Q: The target is a lysozyme from Pseudomonadota, with this sequence: MNYKKMTRIGFIAVHCSATPGTSVNIGASDIRQWHRKLGWRDIGYHYVIKRDGTVEKGRPDDMPGAHEPKINSQSIAVCLVGGSPPIGSPEQKKGLGENNYTSAQWASLKKLVTELHAKHPNAVVLGHRDVPGVRKACPSFDVKPWWAENKPQ

The starting minibinder is: SEEKEKERVELAKELAKEFKIEVPDLKNPTIDDVQYILLEVMEKTGYGKELKGEIKKKFDRAVELAN

The two are predicted to dock like this:
Amino acid sequence: MNYKKMTRIGFIAVHCSATPGTSVNIGASDIRQWHRKLGWRDIGYHYVIKRDGTVEKGRPDDMPGAHEPKINSQSIAVCLVGGSPPIGSPEQKKGLGENNYTSAQWASLKKLVTELHAKHPNAVVLGHRDVPGVRKACPSFDVKPWWAENKPQ
Amino acid sequence: SEEKEKERVELAKELAKEFKIEVPDLKNPTIDDVQYILLEVMEKTGYGKELKGEIKKKFDRAVELAN
């Protein structure tokens, strides 16, 4: 276990895997394999929410992520499996996202983000596309309005 | 090797410019920045399915040099 522990979490960042909704069996082990092929030693996210709502652990919560260079050292990253139109479609080629998450995924996202925010009450909950300078659809929905509606009163 | 790392970095810089991918310091990217660039290319191209020609050669070489 050789990494510099994060001492402060400023963000809870929601991502997607940018896979189509029809890819129903993707989980943390698949994403870890893809990330290792690119040269990472481990999956870049801290949590993965599968299509069936199962929440799988990635990196330890105090380990810097590998998901967005601007915030890796001060964030916890949650990845929803999905978020892409069909591969090869005109929408995908235009860089558009698709909000294709399942009811089980929405329930797990709310529960998980609520728990993480309770542990890190000063953290800003945002989507990857909300990070300044990021030009992508990820996670294919507006996280800030979603959190405003779903956070505990 | 250092030569392989330098080649991988230069390929990543070219890919970041082609795909308009931002990292904190593109002139001196970290190892993590290089890997992030390659992930972004995969996601923007349907996990590589849309890569063709010279860009595909650069991407494939950059991935090969990580291993």
């Amino acid at each position: 276990m050789n990494y510099k522990k994060m001492t402060r979490i400023g963000f809870i960042a929601v991502h997607c895997s940018a896979t189509p909704g029809t890819s129903v069996n993707i989980g943390a082990s698949d994403i870890r394999q893809w990330h290792r092929k690119l040269g990472w030693r481990d999956i870049g996210y801290h949590y993965v929410i599968k299509r069936d709502g199962t929440v799988e652990k990635g990196r330890p919560d105090d380990m810097p992520g590998a998901h967005e260079p601007k915030i890796n050292s001060q964030s916890i990253a949650v990845c929803l499996v999905g978020g892409s139109p069909p591969i090869g479609s005109p929408e995908q080629k235009k860089g558009l996202g698709e909000n294709n998450y399942t009811s089980a995924q929405w329930a797990s996202l709310k529960k998980l983000v609520t728990e993480l925010h309770a542990k890190h009450p000063n953290a800003v909950v945002l989507g990857h596309r909300d990070v300044p300078g990021v030009r992508k659809a990820c996670p294919s929905f507006d996280v800030k309005p979603w959190w405003a509606e779903n956070k505990p009163q | 090797s250092e030569e392989k790392e330098k080649e991988r970095v230069e390929l990543a810089k070219e890919l970041a410019k082609e795909f308009k991918i931002e990292v904190p310091d593109l002139k001196n990217p970290t190892i993590d920045d290089v890997q992030y660039i390659l992930l972004e290319v995969m996601e923007k191209t349907g996990y590589g399915k849309e890569l063709k020609g010279e860009i595909k050669k650069k991407f494939d070489r950059a991935v090969e040099l990580a291993n």

A: All structures and outcomes discussed here are computed, not measured.

Q: How does a candidate with D33M and Y47N compare with the start?

A: It comes out far behind in the prediction. The binder's loop residue Y47 lies against target T19 and W34 and hydrogen-bonds to the backbone of target S17, while D33, in the binder's second helix, only grazes target P69. The edited binder cannot be placed reliably. Losing the aromatic ring is a plausible cause, but the edits are not separated.

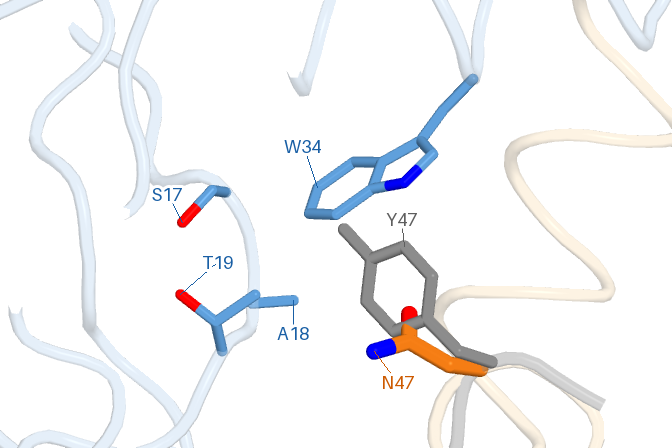
Y47N, with the candidate laid onto the earlier pose, shows the old side chain in gray, the new in orange, and target S17, A18, T19 and W34 in blue. In every panel, a dashed line is a polar contact in that particular model; the text goes by what most predictions agree on, which may be fewer bonds.

Q: What about L38M and L39Y, in the binder's second helix?

A: By the model, this candidate is much less likely to bind than the start. Binder L38 hardly meets the target, but binder L39 nestles against target H35, L38 and W40. A larger, more polar tyrosine may fit that patch poorly, though there is no trustworthy structure to confirm it.

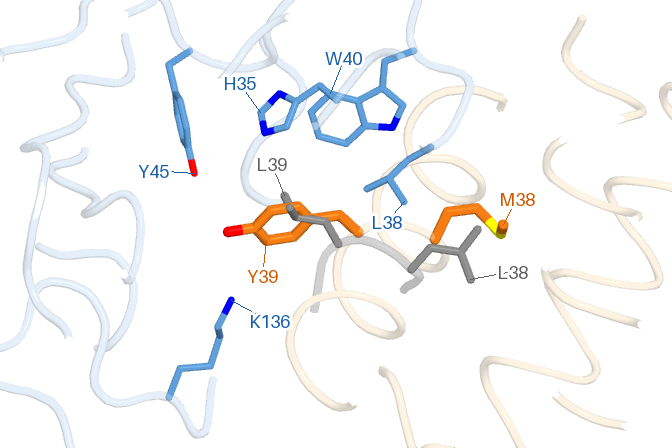
Binder edits L39Y and L38M are shown with target H35, L38, W40, Y45 and K136.

Q: And D32G with L39D, in the same helix?

A: The prediction puts it far behind the start, with no dependable binding arrangement. Binder D32 only brushes target W40, but glycine tends to weaken a helix. Aspartate at binder position 39 would bring a charge into the largely nonpolar patch that leucine covers. Either could be responsible.

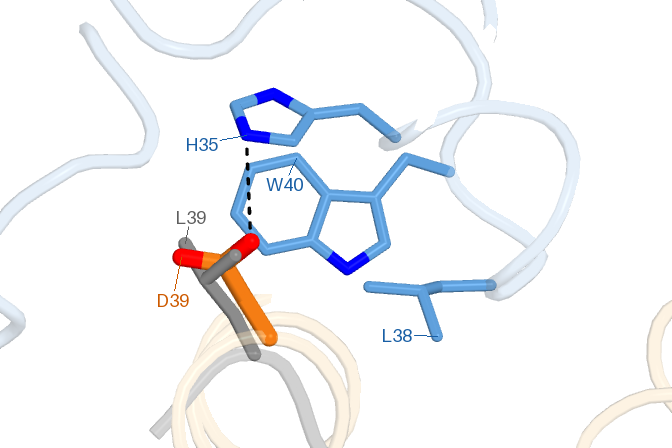
L39D is shown with target H35, L38 and W40.

Q: What happens with E43F in that helix and G46R in the following loop?

A: This pair also falls far behind the start in the prediction. Binder E43 rests against target A18 and forms a salt bridge with target K136, which phenylalanine cannot do. Binder G46 skims target I87 and Q92, where arginine might be crowded. The new complex is too uncertain to check either idea.

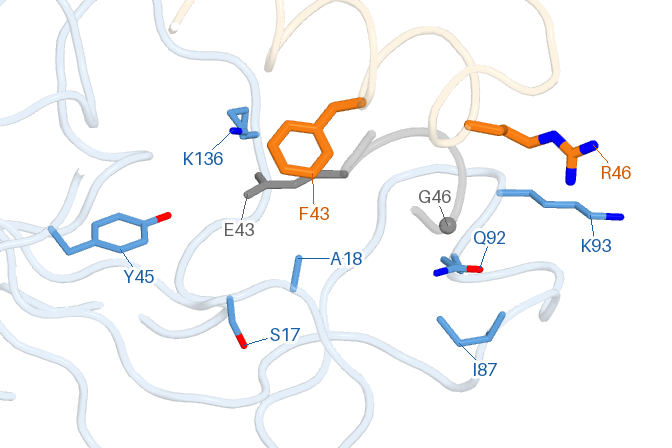
E43F and G46R appear with target residues including A18, I87, Q92 and K136.

Q: How does E43K fare on its own?

A: It comes out ahead in the prediction and becomes the best design so far. Lysine keeps the contact with target A18 and adds hydrogen bonds to target Y45 and the backbone of target C16. The salt bridge gives way to a like charge near target K136, so the longer side chain's ability to donate hydrogen bonds seems to outweigh the repulsion.

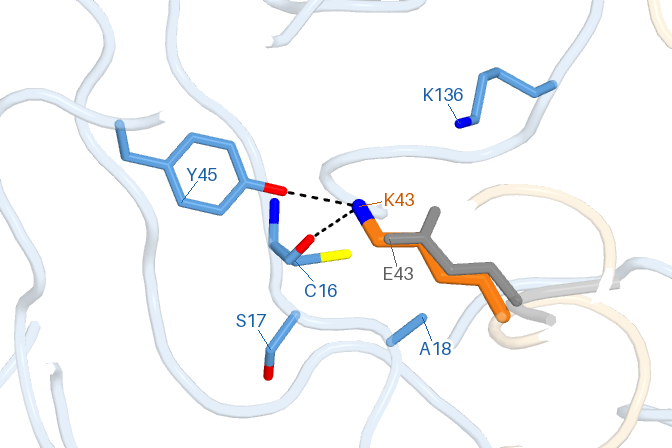
E43K is shown with target C16, S17, A18, Y45 and K136.

Q: From that design, what do binder edits L38Q and K43E do?

A: They make binding much less likely, by the model. Binder position 38 touches target L38 with either side chain. Glutamate regains the salt bridge to target K136 but gives up the hydrogen bonds to target C16 and Y45, and binder Q35 loses its hold on target G39. This fits a preference for lysine at 43, although L38Q may contribute.

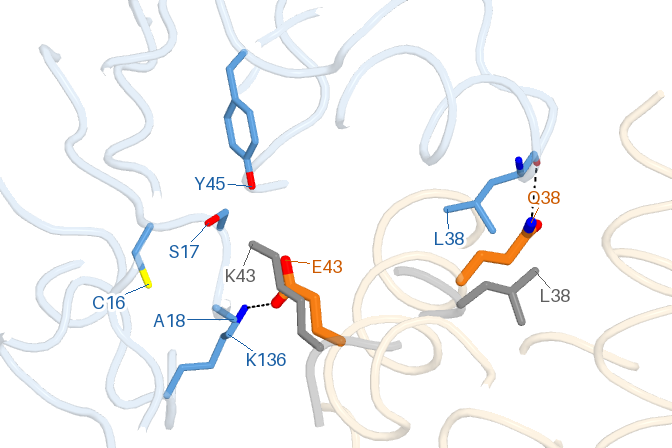
Binder edits K43E and L38Q appear with target C16, S17, A18, L38, Y45 and K136.

Q: What about A66L, in the binder's third helix?

A: It lands far behind the E43K design in the prediction. Alanine scarcely reaches target L38 and G39, whereas leucine settles against that L38. Elsewhere, binder R8 loses its hydrogen bond to the backbone of target L38, and binder Q35 and Y36 lose packing against target G39 and W40, respectively. The added bulk may nudge the interface out of place.

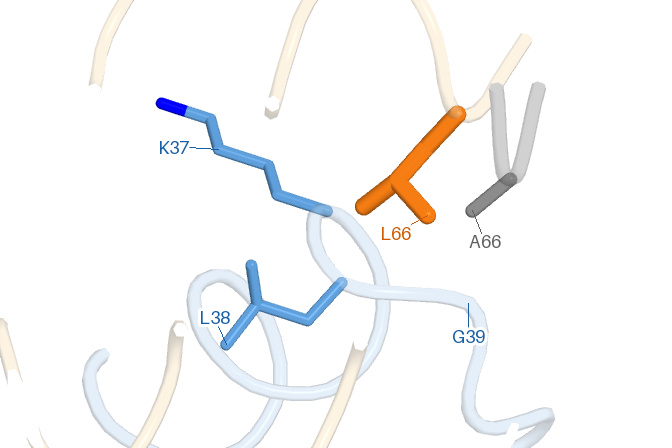
Binder edit A66L is shown with target K37, L38 and G39.

Q: And Y47M, in the loop after the second helix?

A: The model rates it less likely to bind than the best design so far. Methionine still lies against target T19 and W34, but tyrosine's hydrogen bond to the backbone of target S17 is gone. Nonpolar contact alone appears not to replace a ring carrying a hydroxyl group.

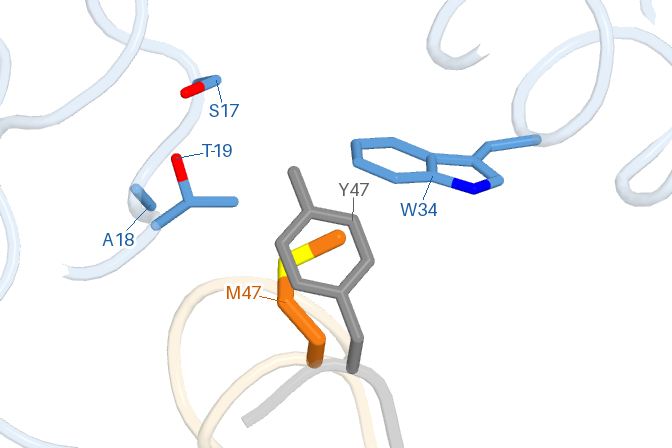
Y47M is shown with target S17, A18, T19 and W34.

Q: How do M42F, in the second helix, and G46N do together?

A: They come out far behind in the prediction, so E43K remains the only edit kept. Phenylalanine extends methionine's contact with target L38 to target W34, and asparagine meets target I87 more fully than glycine. However, hydrogen bonds from binder Q35 to target W40 and from binder Y36 to target H128 disappear. Local gains seem to cost contacts elsewhere, though neither edit can be singled out.

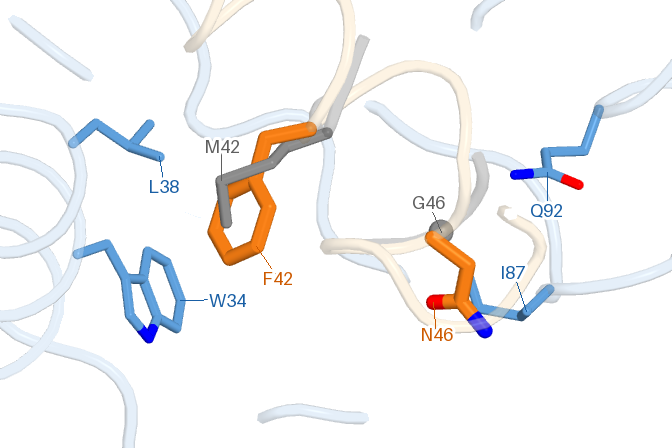
M42F and G46N appear with target W34, L38, I87 and Q92.

Q: What about R8A in the first helix with Y36Q in the second?

A: This candidate is more likely to bind, by the model, and both edits carry forward. Alanine gives up arginine's hydrogen bond to the backbone of target L38, which binder Q35 now bonds to instead. Glutamine at 36 loses tyrosine's contact with target H128, stays against target W40 and P69, and hydrogen-bonds to target K136 and the backbone of target H67. Its slim amide, both donor and acceptor, may suit this partly polar site, but the gain belongs to the pair. Binder E22 also gains a salt bridge to target R135.

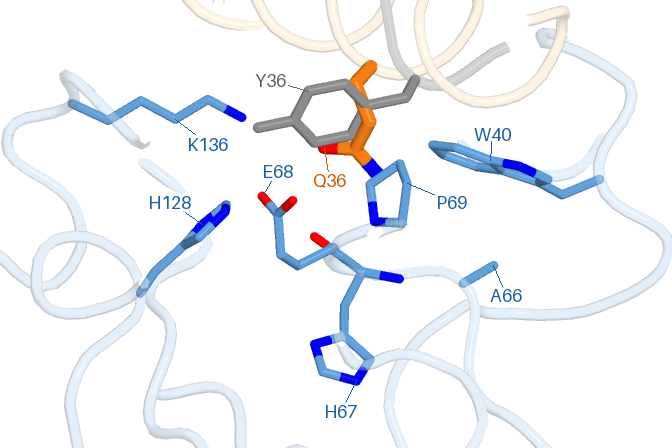
Y36Q is shown with target residues including W40, H67, P69, H128 and K136.

Q: What follows from K44R in the second helix and N67Q at the binder's C terminus?

A: The pair comes out ahead in the prediction and joins the best design so far. Binder K44 has a backbone hydrogen bond to target Q92, while arginine instead lies along target K93, K94 and G95. Binder N67 hardly reaches the target, while glutamine hydrogen-bonds to the backbone of target K37. Extra reach may help at either position. Binder D32 also gains a hydrogen bond to target W40, and binder K49 and E50 meet target I87 and G88, although binder E40 loses its salt bridge to target K136.

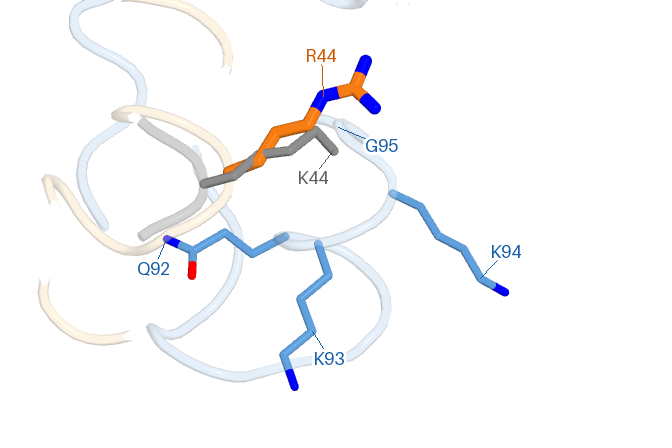
K44R is shown with target Q92, K93, K94 and G95.

Q: What if Q36Y now restores the tyrosine?

A: Binding becomes much less likely, by the model. Glutamine's hydrogen bonds to target H67 and K136 give way to a complex that cannot be modelled with confidence. This single edit shows that glutamine is favored in the present design. Tyrosine is accommodated in the starting design, so the preference may depend on the other edits.

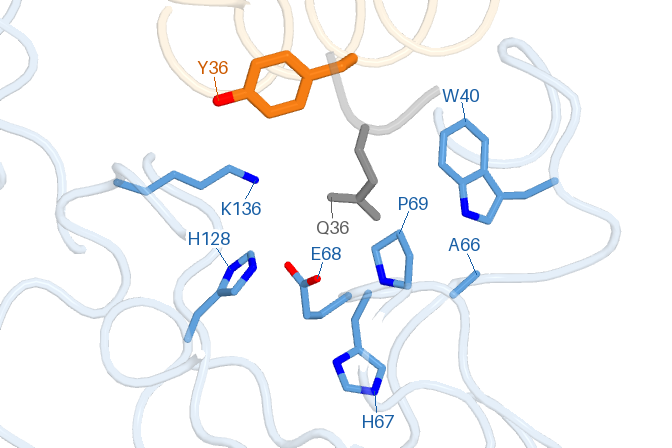
Q36Y is shown with target residues including W40, H67, P69, H128 and K136.

Q: How about L39W with R44T?

A: It trails the best design so far in the prediction. Tryptophan keeps leucine's contacts with target L38 and W40, adds target W34 and H35, and hydrogen-bonds to target H35 and Y45. Threonine has a backbone hydrogen bond to target Q92 but lacks arginine's contacts with target K93 through G95, and binder Q36 loses its bond to target K136. A large ring can evidently be modelled at 39, and which edit causes the setback is unclear.

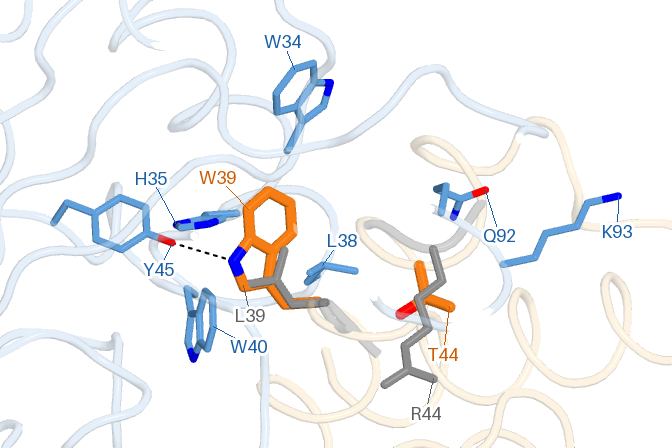
L39W and R44T appear with target W34, H35, L38, W40, Y45, Q92 and K93.

Q: And E22S, in the loop before the second helix?

A: The prediction places it far behind the best design so far. Serine still touches target R135 but cannot form glutamate's salt bridge. Binder D32 also loses its bond to target W40, and binder R44 slips from target K93 and K94. The charge pair may help hold the whole binder in position.

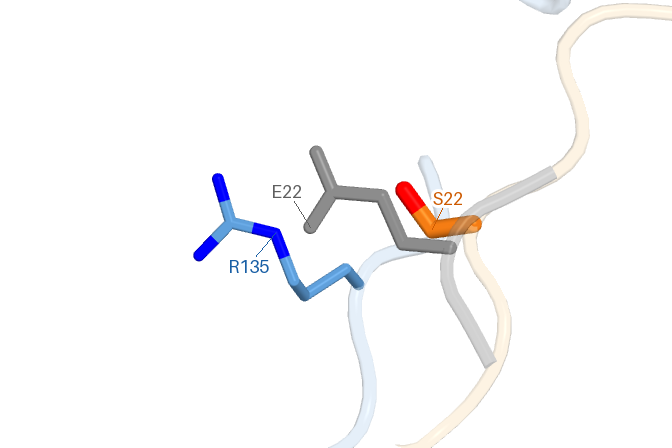
E22S is shown with target R135.

Q: What does Y47M do in the current design?

A: Here it leaves the binder much less likely to bind, by the model. Methionine keeps contact with target W34 but loses target T19 and the hydrogen bond to target S17. Nearby, binder K49 and E50 part from target I87 and G88, suggesting that tyrosine helps seat this loop.

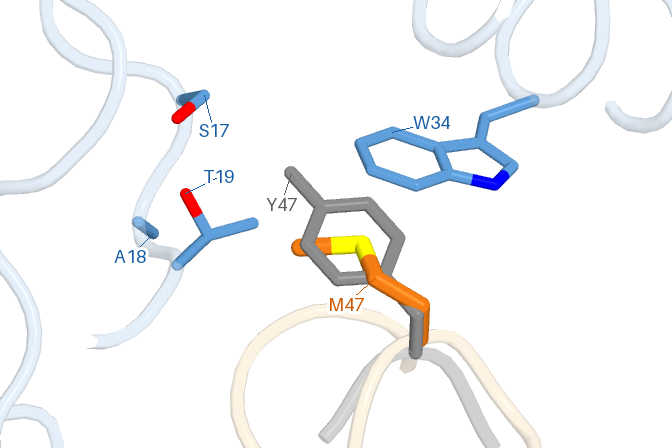
Y47M appears with target S17, A18, T19 and W34.

Q: What about Q36N with R44P?

A: This candidate comes out far behind the best design so far in the prediction, with no reliable placement on the target. Asparagine may be too short for glutamine's bonds to target H67 and K136. Proline removes the arginine that lies along target K93 through G95 and may distort the helix. Their effects cannot be told apart.

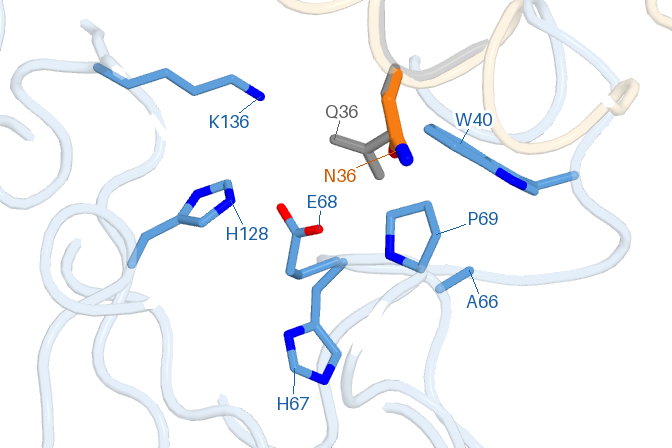
Q36N, with the candidate laid onto the earlier pose, appears with target residues including W40, H67, P69 and K136.

Q: Which design is best overall?

A: The one carrying R8A, Y36Q, E43K, K44R and N67Q. It comes out far ahead of the start in the prediction, and its interface is modelled with confidence.

Its sequence is: SEEKEKEAVELAKELAKEFKIEVPDLKNPTIDDVQQILLEVMKRTGYGKELKGEIKKKFDRAVELAQ

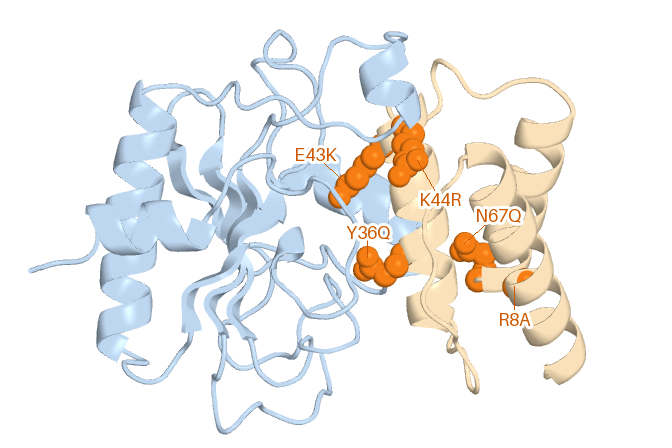
The whole final complex shows the target in pale blue and the binder in pale orange, with side chains that differ from the start as orange spheres.

Q: What does this target want from a binder?

A: The predictions favor a second helix that combines nonpolar contact with well-placed hydrogen bonds. Leucine at binder position 39 covers target L38 and W40, binder D32 and Q35 bond to that tryptophan, and glutamine at 36 reaches target H67 and K136. Lysine is preferred to glutamate at 43, although only its contact with target A18 persists in the final model. Arginine at 44 and glutamine at 67 are favored as a pair. In the binder's loops, the predictions favor an acidic side chain at 22 facing target R135, and tyrosine at 47 against target S17, T19 and W34.

They disfavor giving up either loop anchor, returning tyrosine to 36, or placing the bulkier leucine at 66. Candidates that replace binder L39 or G46, or put glycine or proline in the second helix, also fall behind, though always with another edit present. Extra local contact is a poor guide to predicted binding when it comes at the expense of hydrogen bonds elsewhere.